Fitting a nanobody to a SnoaL-like protein

Charged side chains are costly to strip of water unless they find a partner, while nonpolar ones need a close fit. This site, on a SnoaL-like domain-containing protein from Euzebya, poses both problems: its helices, strands and loops mix acidic and basic residues with small nonpolar ones. All structures and outcomes here are computed predictions, with no binding measurements behind them.

Target: MTDLAAIREVEQVFVTYFDRVDAKDPEGAAAVFAEDARIDIMTGRVVEGRDAYARTLAAVLGQYGRTSHHVSNFQVTVDGDRAELMAYVDAVHRMKSDGRIWQLWARIVDVLERRDGEWTVVEHTLHGVDSEPPWDAIPDDWYPGHPDRPFADTAS

Starting nanobody: EVQLVESGGGTVQPGGSLRLSCEVSGTNVSIIFYGWDRQAPGKQRELVATIFNNGNTYYADSVKGRFAISRDKDKNTVYLEMNNLKPEDTAVYYCDVLSQNKETRRFKVSWGQGTQVTVSS

Structure prediction before any mutation:
Amino acid sequence: MTDLAAIREVEQVFVTYFDRVDAKDPEGAAAVFAEDARIDIMTGRVVEGRDAYARTLAAVLGQYGRTSHHVSNFQVTVDGDRAELMAYVDAVHRMKSDGRIWQLWARIVDVLERRDGEWTVVEHTLHGVDSEPPWDAIPDDWYPGHPDRPFADTAS
Amino acid sequence: EVQLVESGGGTVQPGGSLRLSCEVSGTNVSIIFYGWDRQAPGKQRELVATIFNNGNTYYADSVKGRFAISRDKDKNTVYLEMNNLKPEDTAVYYCDVLSQNKETRRFKVSWGQGTQVTVSS
Repeated sequence: MTDLAAIREVEQVFVTYFDRVDAKDPEGAAAVFAEDARIDIMTGRVVEGRDAYARTLAAVLGQYGRTSHHVSNFQVTVDGDRAELMAYVDAVHRMKSDGRIWQLWARIVDVLERRDGEWTVVEHTLHGVDSEPPWDAIPDDWYPGHPDRPFADTAS
Repeated sequence: EVQLVESGGGTVQPGGSLRLSCEVSGTNVSIIFYGWDRQAPGKQRELVATIFNNGNTYYADSVKGRFAISRDKDKNTVYLEMNNLKPEDTAVYYCDVLSQNKETRRFKVSWGQGTQVTVSS
């Protein structure tokens, strides 16, 4: 009953998404989301909808030089035209402002729907695990989702 | 809610300069960044410039070195100084902000109604 092809298609959505992020293509990256997607960019800081997210991503990526996002450890459940995904993300950013490296370890928890034969993300939640430099040393404007408190007690 | 009022558009010859202004007002929000987008006829809207609260700026490659974004913290006003304008800069320019509602913590991008910039040869 497991649809391995659908699982692979769902995983490919995120491979494509992060490739477009690293290519500095915020519109192309945002295109994996539904128009009305709920996008929690960390700790309950939700951006509503694809267009708002594309603009937010464009601004955020503008602060970075090169980036490298690796997604792995996929856990995918598919039920018809609905899928649920958890994965790990390692994200490395070179900051334009001062040349420092910022690394974020995170998990993503997503819900997708297949619409017109294509998988589209309808809910996306980013859960921070750790960062280097530590969160207390991360300027607030490096990332809009920066929590007021470090990762403690955040559960999805 | 956030309200944005743009001004300063107009028609100039190539090589000319314009300064756009945008007054931003709103209650119960924190502004995360201010920016300018533009949309030329038949093209997609594109990011032009962003300024964050700490003064860090970002520019599209097509305008870097010619445009300067700035803000007046006391007046909640963002500016775009456009120098050495080219015909390809012709577009409707939109002020935008990313704001966070202080009660719900939700983020929202708001755009103004736009101001026309025309660079005619």

Numbering runs sequentially along each chain, not by an antibody scheme. Edits are always to the binder, whose variable loops are CDR1, CDR2 and CDR3. Each trial is compared with the current lead, the best design so far. Initially that is the starting nanobody, which the prediction cannot place reliably on the target.

1. Q: What does Q100E do in CDR3? A: It gives a better predicted binder and becomes the current lead. The nanobody now has a defined pose, in which Glu100 forms a salt bridge with the target's Arg45. Glutamate is about the size of glutamine, so its negative charge is the likely benefit.

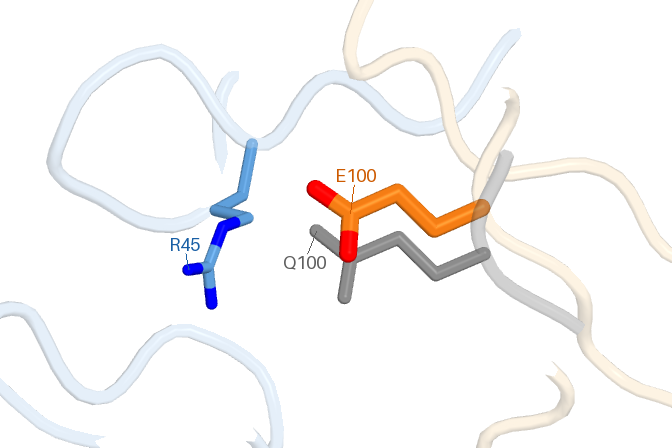
Q100E near Arg45, with the old side chain gray, the new one orange and target residues blue. Throughout, dashed lines are the polar contacts of just the one model drawn; the text goes by what most predictions agree on, which may be fewer bonds.

2. Q: How does V29Y+D96E, in CDR1 and CDR3, fare? A: Predicted affinity falls sharply, and the pair is dropped. Val29 has no lasting target contact, whereas Asp96 forms a salt bridge with the target's Arg55. The variant has no reliable pose. Glutamate's extra carbon may misplace the charge, though the bulky tyrosine could also be responsible.

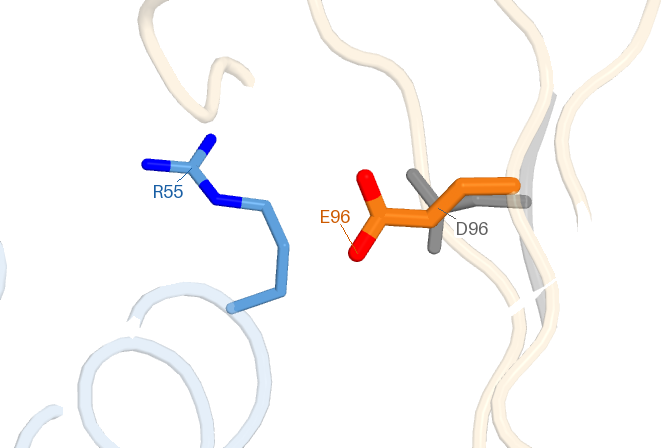
D96E and the target's Arg55.

3. Q: What follows from S30D in CDR1? A: The prediction is essentially unchanged, and Ser30 stays. Neither side chain contacts the target consistently, so the added charge probably just faces water.

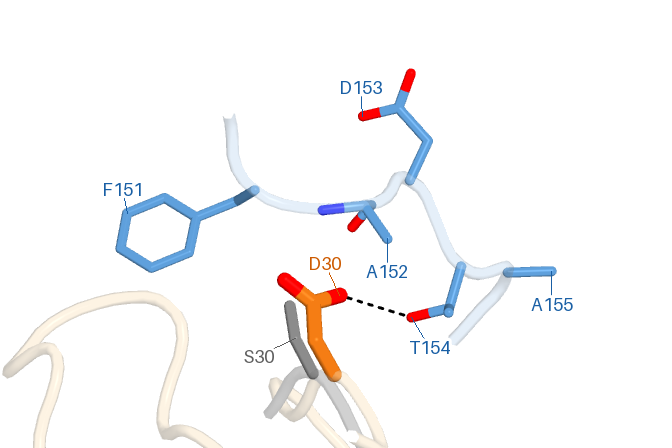
S30D with target residues Phe151 to Ala155.

4. Q: What about T57I+F107R, in CDR2 and CDR3? A: The pair comes out far behind in the prediction and is discarded. Thr57 makes no regular contact, but Phe107 rests against the target's Ile41, Arg45, Val47 and Pro144, and its backbone hydrogen-bonds to that of Val46. The variant loses its defined pose. A positive charge plausibly suits this largely nonpolar patch beside an arginine badly, although neither edit is tested alone.

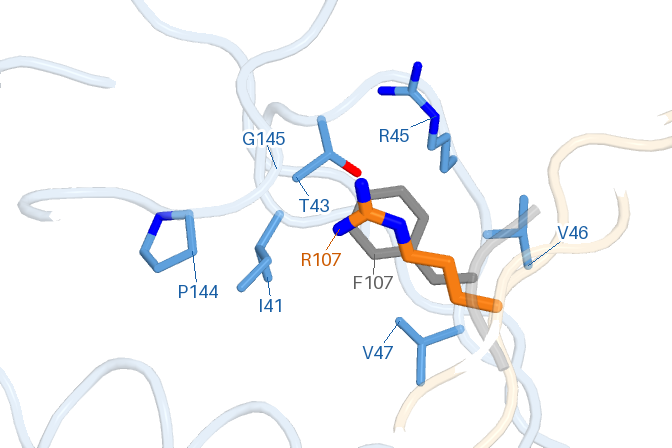
F107R among target residues including Ile41, Arg45, Val47 and Pro144.

5. Q: How does T57S+Y58F in CDR2 compare? A: It comes out about level in silico, so the current lead stands. Position 57 still has no consistent contact. Phe58 keeps the tyrosine's contact with the target's Gly62 and adds Gln63, suggesting that the hydroxyl matters little in this pose.

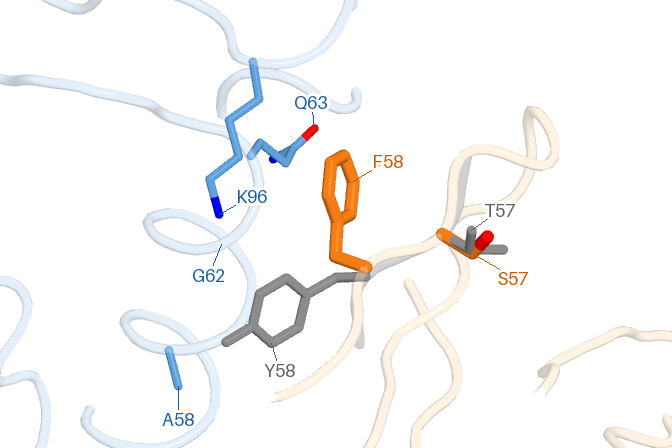
T57S+Y58F with the target's Ala58, Gly62, Gln63 and Lys96.

6. Q: What happens with T50S+L98F, in CDR2 and CDR3? A: The result is a much poorer predicted binder, which is not kept. Thr50 only grazes the target's Arg55 and Ala59, and Leu98 only brushes its Thr56, yet the variant cannot be placed with confidence. Such light contacts do not explain the loss, though a rigid ring at 98 might crowd the interface.

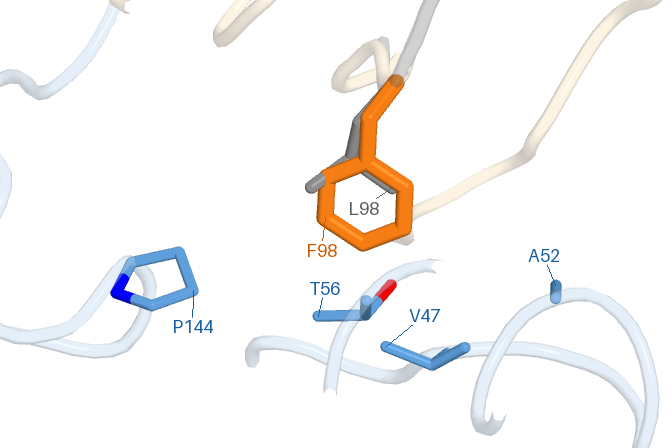
L98F laid onto the earlier pose, near the target's Val47, Ala52, Thr56 and Pro144.

7. Q: And L98R alone? A: It underperforms badly in silico, so Leu98 stays. Again no dependable pose emerges, this time from a single edit. Leucine's faint contact with the target's Thr56 apparently understates its importance, and there may be little room here for a long, charged side chain.

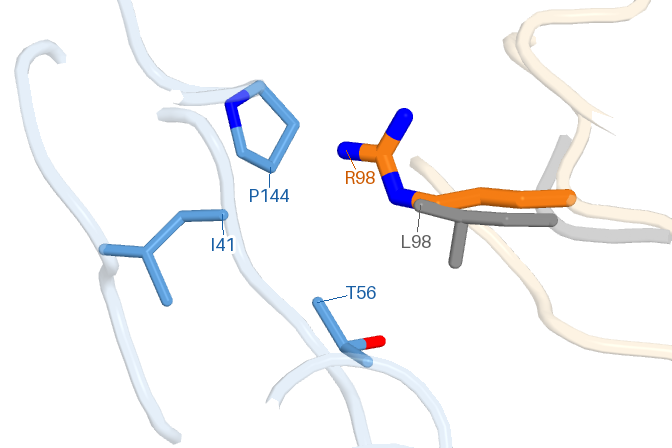
L98R laid onto the earlier pose, near the target's Ile41, Thr56 and Pro144.

8. Q: Where does N56I+F107L, in CDR2 and CDR3, lead? A: Predicted affinity rises, and both edits join the current lead. Ile56 still touches the target's Asp141 but lacks the asparagine's hydrogen bond, and the binder's Asn54 loses Asp141 altogether. Leu107 keeps the backbone bond to the target's Val46 and lies against Ile41, Arg45, Val46 and Val47, giving up Pro144. Nonpolar fit may outweigh the lost hydrogen bonds, but neither edit can be credited separately.

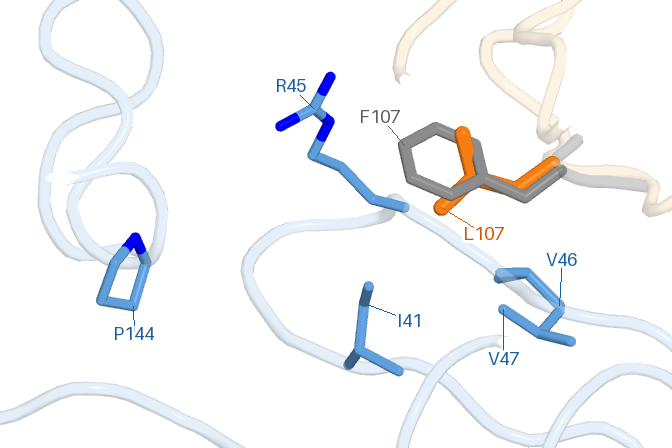
F107L with the target's Ile41, Arg45, Val46, Val47 and Pro144.

9. Q: What is the effect of F33V in CDR1? A: It comes out far ahead in the prediction and is carried forward. Phe33 contacts the target's Arg55, Thr56 and Ala59, while Val33 touches only Arg55, and the pose shifts. The binder's Leu47 leaves target Ala58 and gains a backbone hydrogen bond to Glu27. Binder Ile56 moves from target Asp141 to Gly62, binder Tyr58 gains target Pro26, and binder Phe52 loses target Gln63. The ring may have been obstructing a better overall seating.

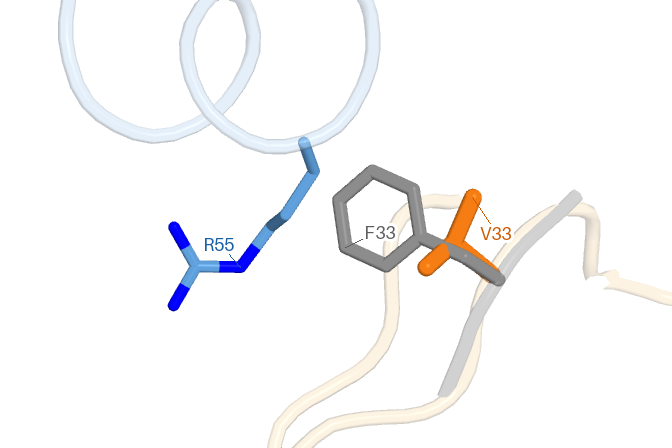
F33V and the target's Arg55, with the old binder laid onto the new pose.

10. Q: How does K108T+V109I in CDR3 do? A: It is a poorer predicted binder and is set aside. Thr108 touches the target's Glu48, as the lysine does, and Ile109 adds Ala52 to valine's contacts with target Asp51 and Arg55. The contacts alone do not explain the decline. Removing a positive charge near Glu48 or crowding at 109 could each contribute.

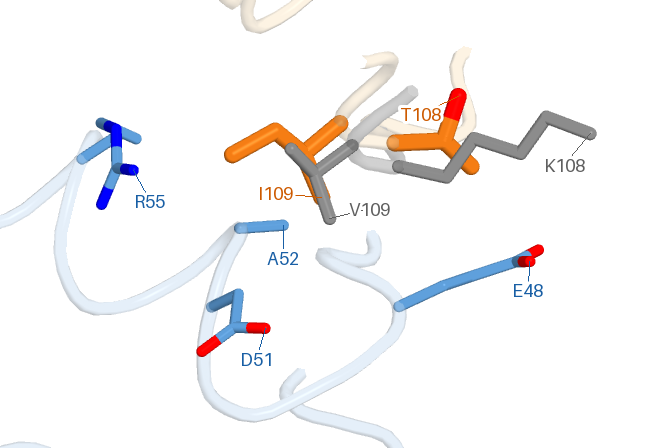
K108T+V109I with the target's Glu48, Asp51, Ala52 and Arg55.

11. Q: What does Y58K do in CDR2? A: Predicted affinity falls, so Tyr58 remains. Its ring lies against the target's Pro26 and Ala58, whereas lysine just skims Pro26. The binder also loses the Leu47 bond to target Glu27 and the Ile56 contact with target Gly62. A broad aromatic surface probably steadies this edge better than a flexible, charged chain.

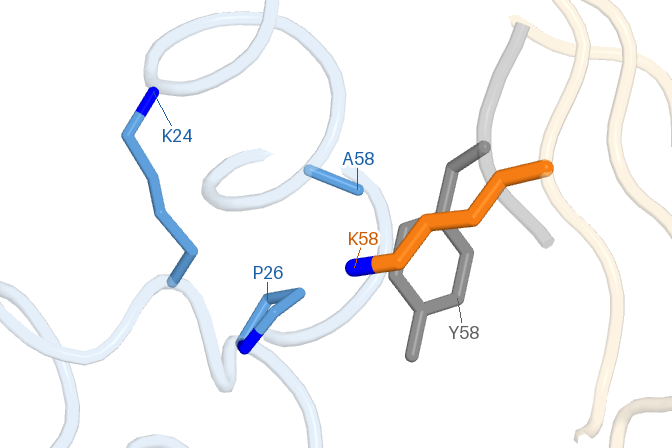
Y58K near the target's Lys24, Pro26 and Ala58.

12. Q: What comes of N54S+R106Y, in CDR2 and CDR3? A: The pair underperforms by a wide margin in silico and is dropped. Ser54 loses the asparagine's marginal contact with the target's Gln63. Tyr106 still rests on target Val46 and Glu48 but cannot replace arginine's salt bridge to Glu48. That loss is the likelier cause, even though the edit also removes a like charge near the target's Arg38.

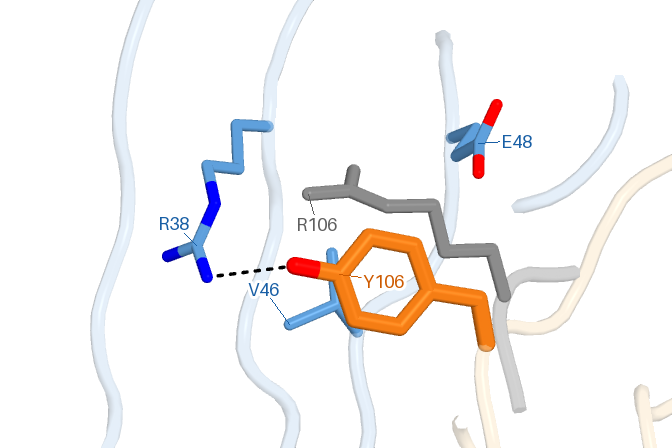
R106Y with the target's Arg38, Val46 and Glu48.

13. Q: How does L98D+V109Q in CDR3 fare? A: It is a far poorer predicted binder, and neither edit is kept. In the current lead, Leu98 sits against the target's Ala52, Arg55 and Thr56, and Val109 against its Asp51 and Arg55. The variant has no trustworthy pose, perhaps because polar groups pay to shed water where nonpolar ones fit.

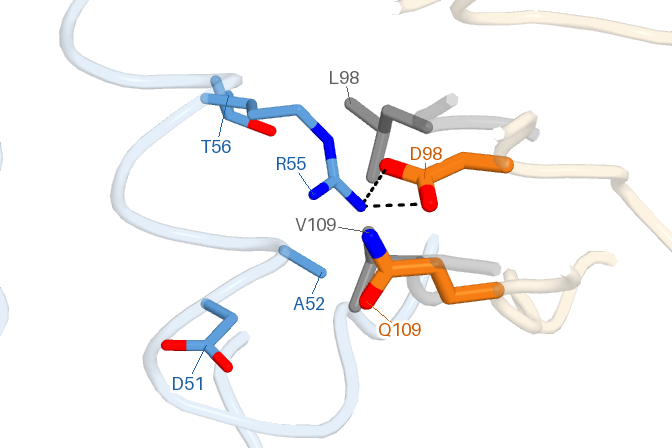
L98D+V109Q with the target's Asp51, Ala52, Arg55 and Thr56.

14. Q: What about L98Q by itself? A: Predicted affinity falls steeply, and leucine is retained. Gln98 touches the target's Arg55 and hydrogen-bonds to its Thr56 and the backbone of Ala52. These bonds apparently fail to repay the loss of leucine's packing. Taken with the other variants here, this suggests a need for both nonpolar character and modest size.

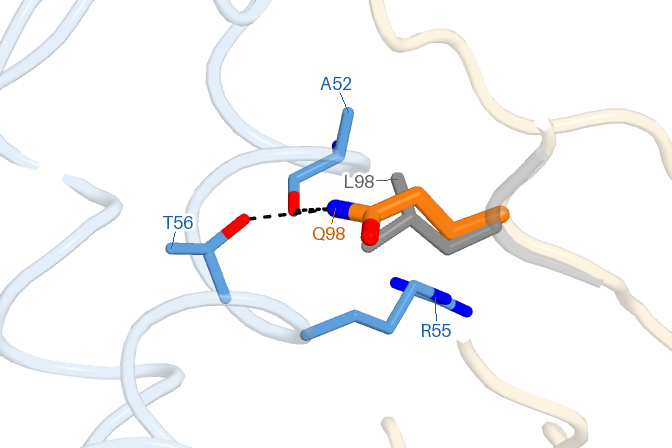
L98Q with the target's Ala52, Arg55 and Thr56.

15. Q: What does R105K do in CDR3? A: Predicted affinity holds about steady, and the current lead keeps Arg105. Both side chains put a positive charge near the target's Arg45, so any repulsion presumably persists.

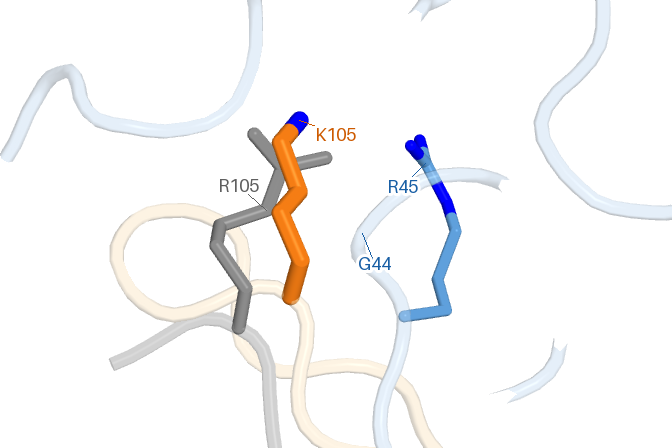
R105K beside the target's Gly44 and Arg45.

16. Q: How does Y58R+V109W, in CDR2 and CDR3, compare? A: It comes out far behind in the prediction and is not adopted. No convincing pose remains. Arginine removes the ring that covers the target's Pro26 and Ala58, while tryptophan may be too large for valine's place against target Asp51 and Arg55. Either or both could be responsible.

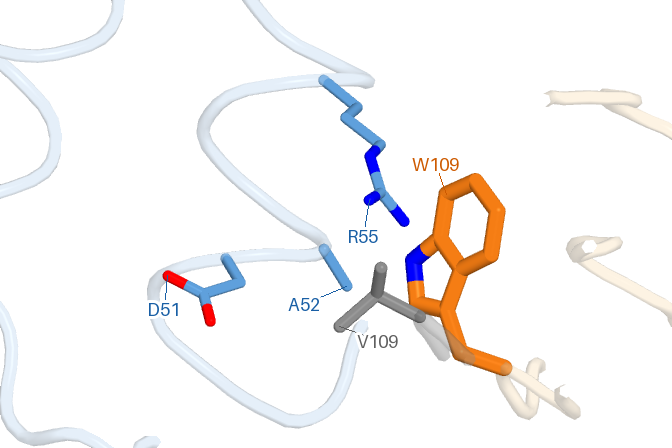
V109W with the target's Asp51, Ala52 and Arg55.

The best design overall is the lead from trial 9, carrying F33V+N56I+Q100E+F107L. It is a far better predicted binder than the start, with a confidently modelled interface.

Final nanobody: EVQLVESGGGTVQPGGSLRLSCEVSGTNVSIIVYGWDRQAPGKQRELVATIFNNGITYYADSVKGRFAISRDKDKNTVYLEMNNLKPEDTAVYYCDVLSENKETRRLKVSWGQGTQVTVSS

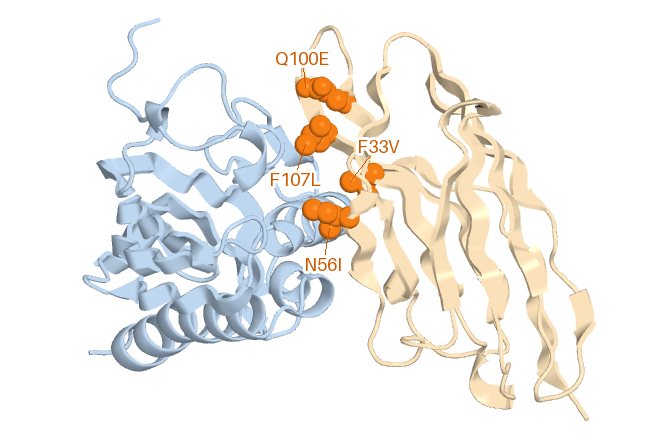
The final complex, with the target pale blue, the binder pale orange and side chains that differ from the start as orange spheres.

The predictions favor a binder that pairs the target's charges. Binder Glu100 meets target Arg45, binder Asp96 and framework Asp37 meet target Arg55, and binder Arg106 meets target Glu48. Alongside these, the backbone of binder Leu107 hydrogen-bonds to the target's strand at Val46 and Glu48.

For packing, they favor modest nonpolar side chains on the binder: valine at 33 and leucine at 98 against the helix bearing target Arg55, valine at 109 nearby, and leucine at 107 over target Val47. Binder position 58 appears to suit an aromatic ring against target Pro26 and Ala58, with binder Phe52 and Ile56 covering target Ala59 and Gly62.

The predictions argue against phenylalanine at binder position 33, polar or charged residues at 98, and lysine at 58. Less certainly, since these edits come in pairs, they disfavor a ring at 98, a longer acid at 96, loss of the positive charge at 106, arginine at 107 and larger residues at 109. Extra contacts or hydrogen bonds do not by themselves make a better predicted binder on this target.